# Mutating a minibinder against an AsnC family regulator

The target was an AsnC family transcriptional regulator from Micrococcaceae.

Target sequence: MADVTRDTRRSPQDLRPGPELDELDRRLLALLRENARMTNQALSEALGVAPSTCLARMKNLQRTGVIRRFTVEVEPRAIGRSIEALISVRLRPGARHLMSAFGEGLRSVPEVSQFFFLAGADDFLIHVTARDTDHIRQFVLEHLSSNQAVAATQTSLVFEHVQGSVEP

Starting binder sequence: SEEEKEEAREELKDLIILMFDSLEKGFERSARNYAIAIKRKAKEYGISEEEVLKLAKEVLKEMEEEERRQ

Co-folded model of the target and the binder:
Amino acid sequence: MADVTRDTRRSPQDLRPGPELDELDRRLLALLRENARMTNQALSEALGVAPSTCLARMKNLQRTGVIRRFTVEVEPRAIGRSIEALISVRLRPGARHLMSAFGEGLRSVPEVSQFFFLAGADDFLIHVTARDTDHIRQFVLEHLSSNQAVAATQTSLVFEHVQGSVEP
Amino acid sequence: SEEEKEEAREELKDLIILMFDSLEKGFERSARNYAIAIKRKAKEYGISEEEVLKLAKEVLKEMEEEERRQ
């Protein structure tokens, strides 16, 4: 049997159609990016389609994972988390088999707002919010640098976070 | 599938190792977070609490054997 992975490299990648999104789906997503609290009625009117069509499109986008979830962004300072930090972590070479478990453990840590598995010199970049710099230091000690799998950490305190603009 | 469950068991063992390391060092919050991750992973793949306990015993035995070789 031929190795399918090699055959996929020969496909014309720049001719591949987009995922199963058509123009109506794209317009629906654009409206939701502007206001995710729009009612199905308002969305259907803006799109020029029947409410049932709009509902079916919405359900399909959620079912297929194009819409990951509806959520809210919360200002960290409003809940007592006035300090942000980015922490890079490098695991010891002999401990790299623990990478997945280490990441899974981070999912339940309240201070961790998000983290990234990295390619390159570091293995993780972890975004944390905390009360103060002492809280950051304790987090690093307890969850990162004390861990036998960790070779190094580097903490960068965030002085200012600027959200990028969305360009059409 | 049985391949997915076996991979989950290996990750559970790794989580247990990290939990015990945290406990040994007195970092209870870290250990609790790994315990939460263990429960989540086991539930996701239908691995019973009894089987998790068996894995934990295997980890402890392996850690004791590793310590003796040191």

Nothing was measured here; all structures and outcomes were computed predictions.

## Round 1: Leu15Asn/Leu18Ile

Leu15Asn/Leu18Ile sharply reduced predicted target engagement relative to the reference, the best design so far and initially the starting binder. Both leucines, in the binder's first helix, had rested against target Ala101, with Leu15 also reaching target Glu104 and Leu18 target Phe102. The variant could not be placed reliably, perhaps because a polar amide and a β-branched side chain together spoiled this packing.

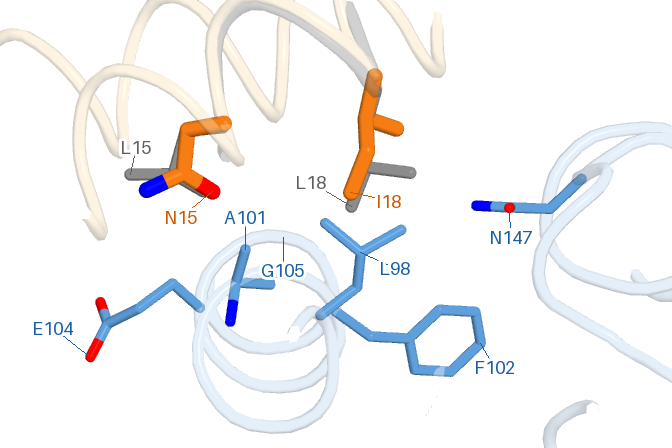
Leu15Asn/Leu18Ile near target Ala101, Phe102 and Glu104, with old side chains gray, new ones orange and target residues blue. Only one of the repeated predictions is pictured each time, with dashes for its possible hydrogen bonds; the text follows the consensus of the predictions, so the two can differ.

## Round 2: Lys25Tyr/Ala37His

Here Lys25Tyr/Ala37His was examined, and predicted binding was greatly diminished. Binder Lys25 had hydrogen-bonded to the backbone of target Ser146, while Ala37, in the binder's second helix, lay against target Glu104. No dependable complex emerged; the two rings may have fitted poorly.

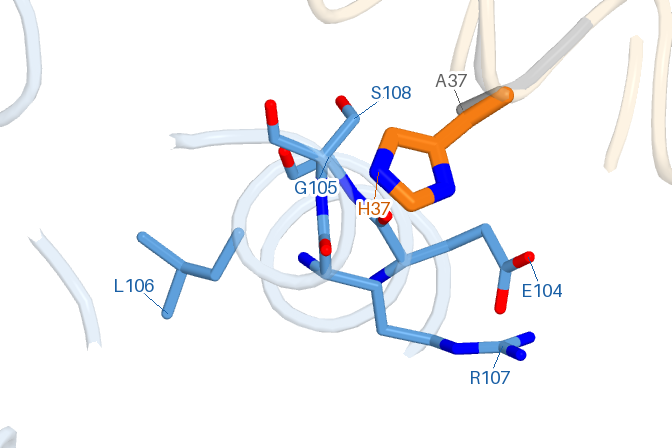
Ala37His, overlaid on the earlier pose, near target Glu104, Arg107 and Ser108.

## Round 3: Leu18Pro/Tyr34Asn

Against the reference, Leu18Pro/Tyr34Asn was predicted to be far worse, and its position on the target was uncertain. Binder Tyr34 had covered target Gly105 and hydrogen-bonded to target Asn147. Asparagine was probably too short to do both, while proline may have distorted the binder's first helix.

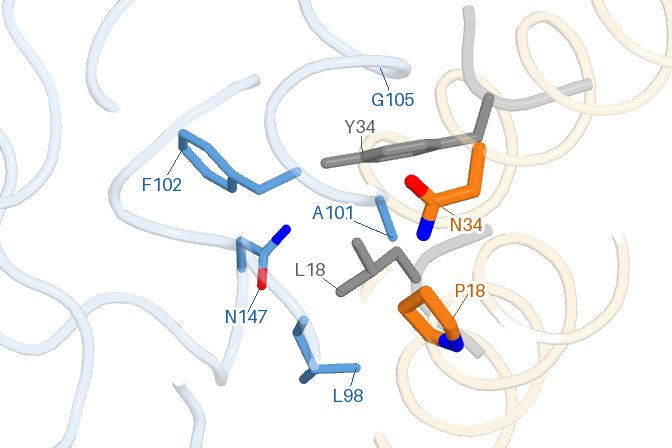
Leu18Pro/Tyr34Asn near target Ala101, Phe102, Gly105 and Asn147.

## Round 4: Arg29Lys

The effect of Arg29Lys on predicted binding was positive, and the variant became the reference. In the binder's second helix, lysine kept the packing and backbone hydrogen bond with target Glu142 but lacked arginine's salt bridge to target Glu111. These contacts did not explain the gain.

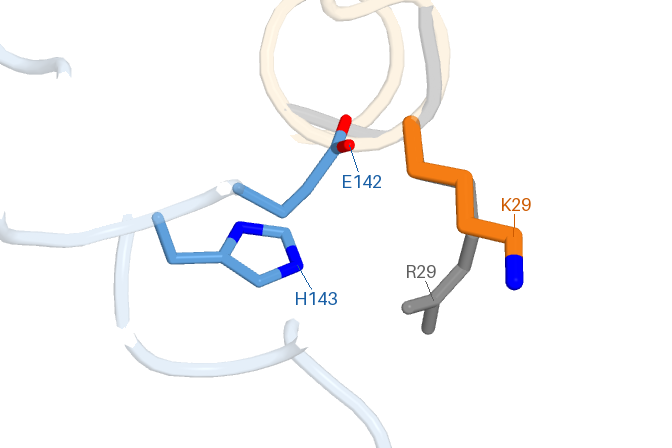
Arg29Lys near target Glu142 and His143, with the old binder overlaid on the new pose.

## Round 5: Asp21Thr/Ser30Gln

With Asp21Thr/Ser30Gln, modelled engagement fell far below the reference. Binder Thr21 only grazed target Gln148, losing aspartate's hydrogen bond to its backbone. Binder Gln30 hydrogen-bonded to target Glu142 and Ser146 but lacked serine's packing against the former. It may have displaced its binder neighbours: Lys25 lost its bond to target Ser146, and Phe27 left target Leu141 and Glu142. A new salt bridge between binder Lys29 and target Glu142 did not compensate.

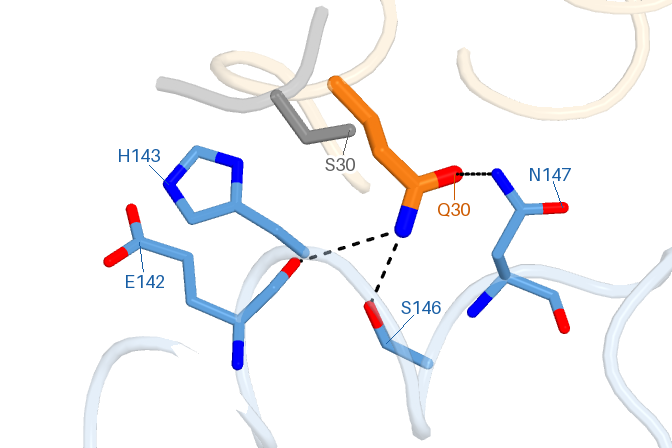
Ser30Gln beside target Glu142, His143 and Ser146.

## Round 6: Leu15Phe/Glu44Arg

Leu15Phe/Glu44Arg greatly diminished computed binding and left no trustworthy arrangement of the chains. Binder Leu15 had contacted target Ala101, whereas binder Glu44 scarcely reached target Arg9. Crowding by phenylalanine was plausible, but could not be separated from the charge reversal.

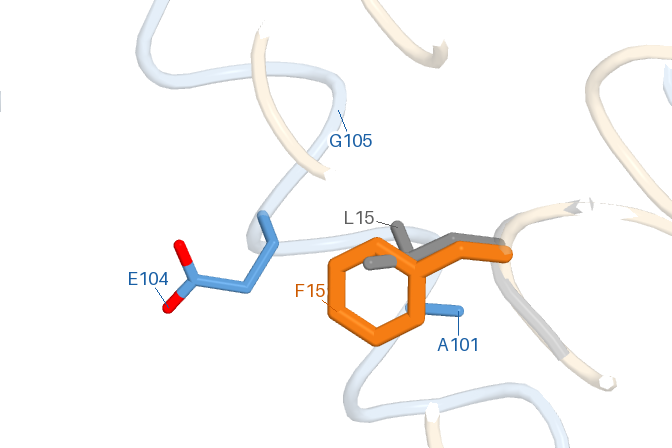
Leu15Phe beside target Ala101, Glu104 and Gly105.

## Round 7: Asp21Ile/Lys29Tyr

Compared with the reference, Asp21Ile/Lys29Tyr fared far worse in prediction, with no clear binding mode. Isoleucine's side chain could not replace aspartate's hydrogen bond to target Gln148, and tyrosine removed a positive charge beside target Glu142. Either change could have mattered.

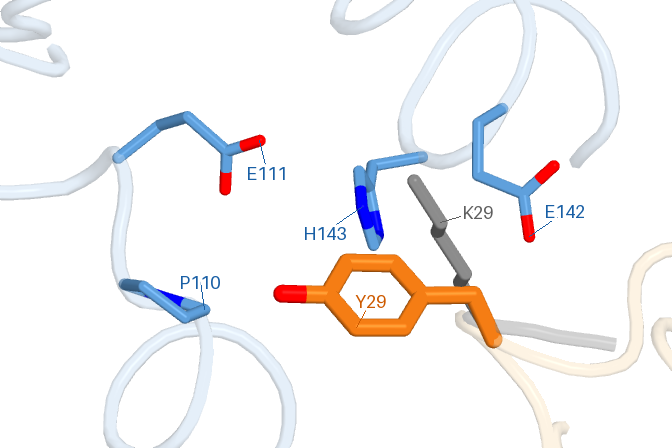
Lys29Tyr near target Glu111, Glu142 and His143.

## Round 8: Phe27Asn/Ser30Phe

The effect of Phe27Asn/Ser30Phe on modelled binding was strongly negative, and the interface became uncertain. Phe27, in the binder's loop, had nestled against target Leu141, Glu142 and Ser146. Asparagine offered less nonpolar surface, while a ring replacing binder Ser30 may have crowded target Glu142.

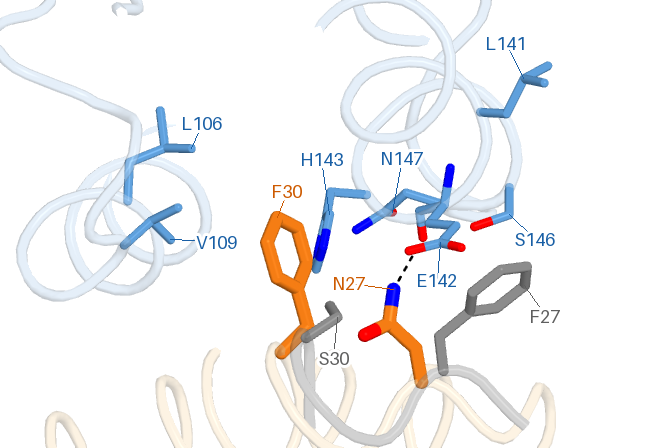
Phe27Asn/Ser30Phe near target Leu141, Glu142, His143 and Ser146.

## Round 9: Phe27Asn/Asn33Met

Predicted engagement with Phe27Asn/Asn33Met was much reduced relative to the reference, and no reliable placement was found. Binder Asn33 had touched target Ser108 and Val109. This second setback cast suspicion on the loss of binder Phe27, although that mutation was never tested alone.

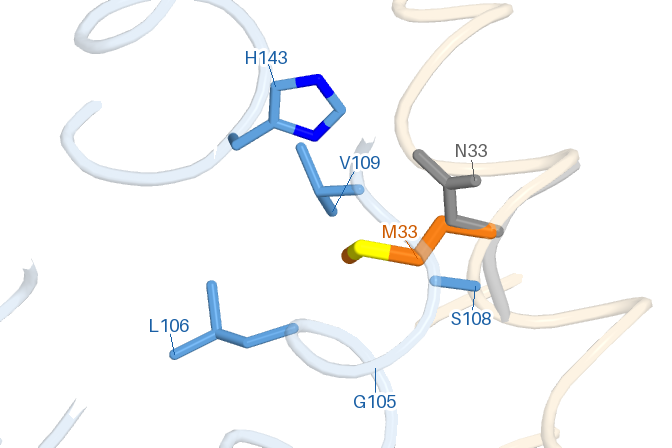
Asn33Met, overlaid on the earlier pose, near target Ser108 and Val109.

## Round 10: Leu18Phe/Glu24Arg

Here Leu18Phe/Glu24Arg was examined. Predicted binding was enhanced, and both mutations were carried forward. Where binder Leu18 had touched only target Ala101 in the reference, phenylalanine also reached target Leu98, Phe102, Asn147 and Ala149. Binder Glu11 gained packing against target Ser100 and Ala101, although binder Asp21 lost its hold on target Gln148. Binder position 24 made no lasting contact before or after, so better filling of a largely nonpolar patch was the likely, though unproven, explanation.

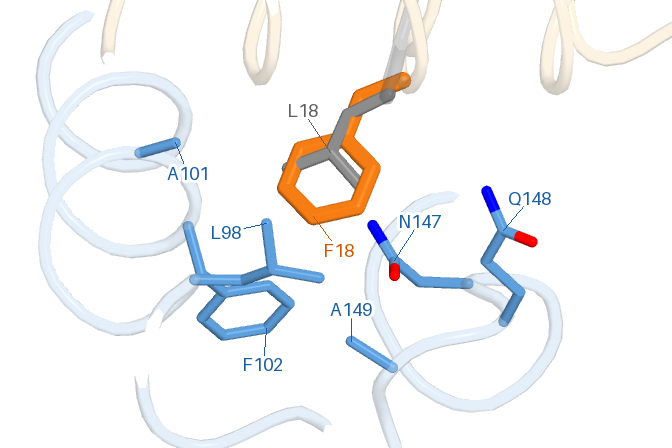
Leu18Phe among target Leu98, Ala101, Phe102, Asn147 and Ala149.

## Round 11: Glu11Trp/Ala37His

Against the new reference, Glu11Trp/Ala37His was predicted to be far worse. Tryptophan removed a like charge near target Glu104 but gave up the hydrogen bond to target Ser100. Histidine added a hydrogen bond to target Glu104 and contact with target Arg107. However, binder Ile36 lost contact with target Ser108, and binder Arg40 lost its bond to the backbone of target Glu104, suggesting that added bulk shifted the second helix.

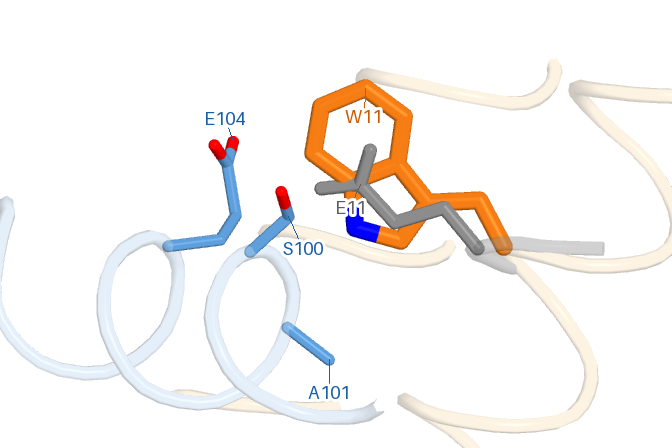
Glu11Trp beside target Ser100, Ala101 and Glu104.

## Round 12: Glu11Asp/Lys29Arg

Glu11Asp/Lys29Arg had a negative effect on computed binding. The shorter binder Asp11 kept the hydrogen bond to target Ser100 but no longer packed against it or target Ala101. Binder Arg29 regained its salt bridge to target Glu111 and lost packing against target Glu142; this reversal of round 4 may have contributed.

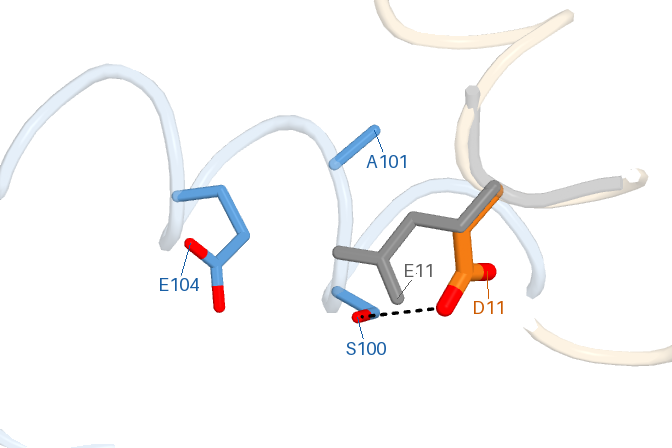
Glu11Asp beside target Ser100, Ala101 and Glu104.

## Round 13: Leu15Ile/Glu28Ile

Leu15Ile/Glu28Ile left predicted engagement comparable to the reference and was not adopted. Binder Ile15 preserved leucine's contacts with target Ala101 and Glu104, consistent with their similar size and chemistry. Either residue at binder position 28 merely brushed target Glu142.

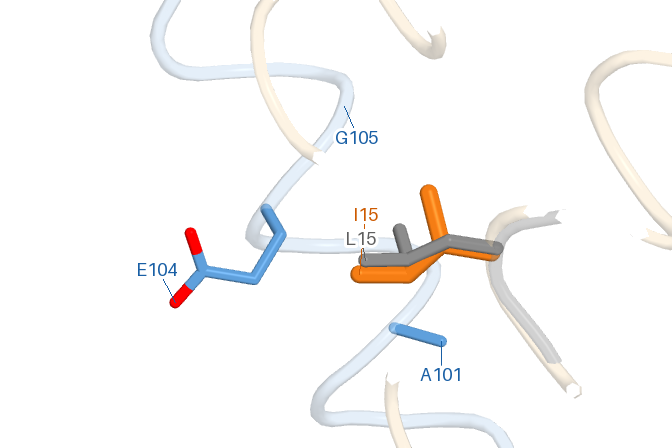
Leu15Ile beside target Ala101, Glu104 and Gly105.

## Round 14: Glu11Asp/Ala37Gly

When Glu11Asp/Ala37Gly was examined, modelled binding was diminished. Binder Asp11 now hardly reached target Ser100 and Ala101, losing the hydrogen bond, and binder Gly37 lacked the methyl group that had met target Glu104. Both truncations thinned the interface, and glycine may also have loosened the helix.

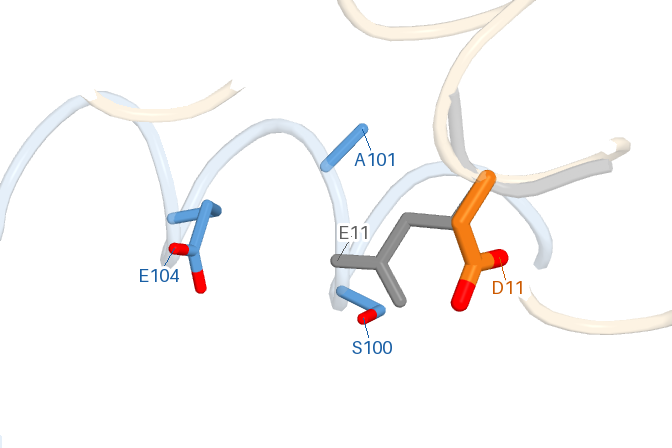
Glu11Asp near target Ser100, Ala101 and Glu104.

## Round 15: Asp14His/Asn33Ser

Set against the reference, Asp14His/Asn33Ser was predicted to be better, and both mutations were kept. Binder His14 leaned on target Leu98 as aspartate had. Binder Ser33 retained the packing and backbone hydrogen bond with target Ser108 but lost contact with target Val109. The contacts offered no clear explanation, though removing a charge beside a leucine may have helped.

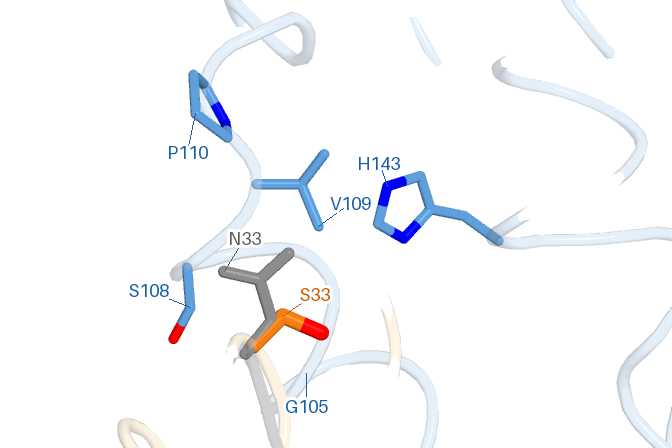
Asn33Ser near target Gly105, Ser108 and Val109.

## Round 16: Phe18Trp/Tyr34Ser

The effect of Phe18Trp/Tyr34Ser on predicted binding was strongly negative. Binder Trp18 kept phenylalanine's contacts except target Ala149, and hydrogen-bonded to target Asn147. Binder Ser34 lost tyrosine's hold on target Gly105 and Asn147, and binder Ser33 lost its bond to target Ser108. Removing tyrosine plausibly did harm, but its share was not isolated.

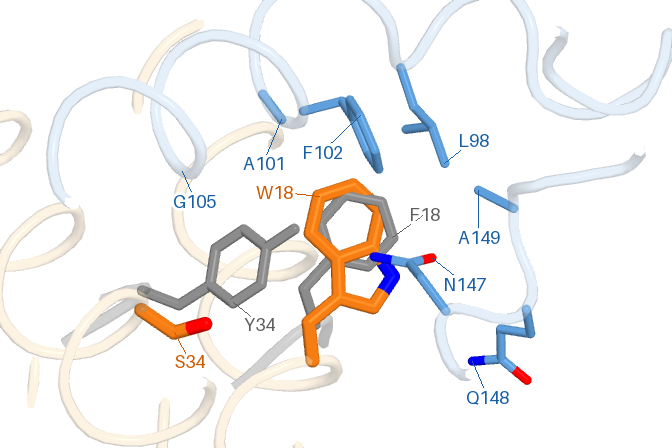
Phe18Trp/Tyr34Ser near target Leu98, Phe102, Gly105 and Asn147.

## The resulting design and the target's preferences

The best design came from round 15, carried Asp14His/Leu18Phe/Glu24Arg/Arg29Lys/Asn33Ser, and was predicted to bind far better than the start, with a confidently modelled interface.

Final binder sequence: SEEEKEEAREELKHLIIFMFDSLRKGFEKSARSYAIAIKRKAKEYGISEEEVLKLAKEVLKEMEEEERRQ

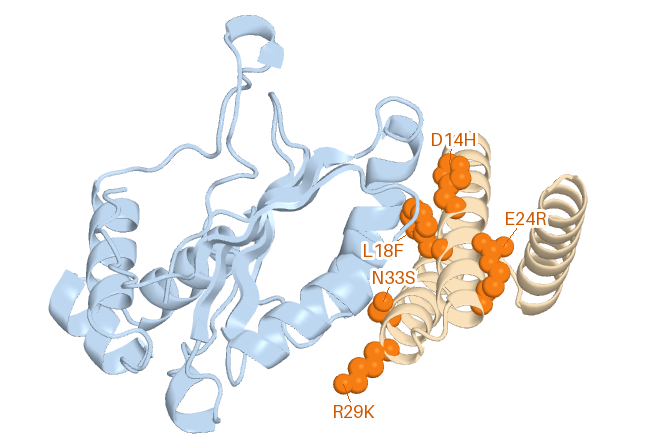
The final complex, with the target pale blue, the binder pale orange and side chains that differ from the start as orange spheres.

The predictions favored three aromatic anchors on the binder: Phe18 on the target patch around Leu98 and Phe102, Phe27 against target Leu141, and Tyr34 across target Gly105 to Asn147. Around them, the preferred binder residues were leucine or isoleucine at 15, a small serine at 30 and alanine at 37. Glutamate at 11 supplied reach toward target Ser100, lysine outperformed arginine at 29, and histidine at 14 with serine at 33 helped as a pair. Binder Lys25 and Arg40 provided polar links to target Ser146 and Glu104, respectively.

The predictions disfavored variants that replaced the anchors with small polar residues or proline, enlarged binder positions 15, 30 or 37, or shortened binder Glu11, even when new hydrogen bonds or salt bridges appeared. Only Arg29Lys was tested alone, so the other preferences remained inferences from paired mutations and modelled contacts.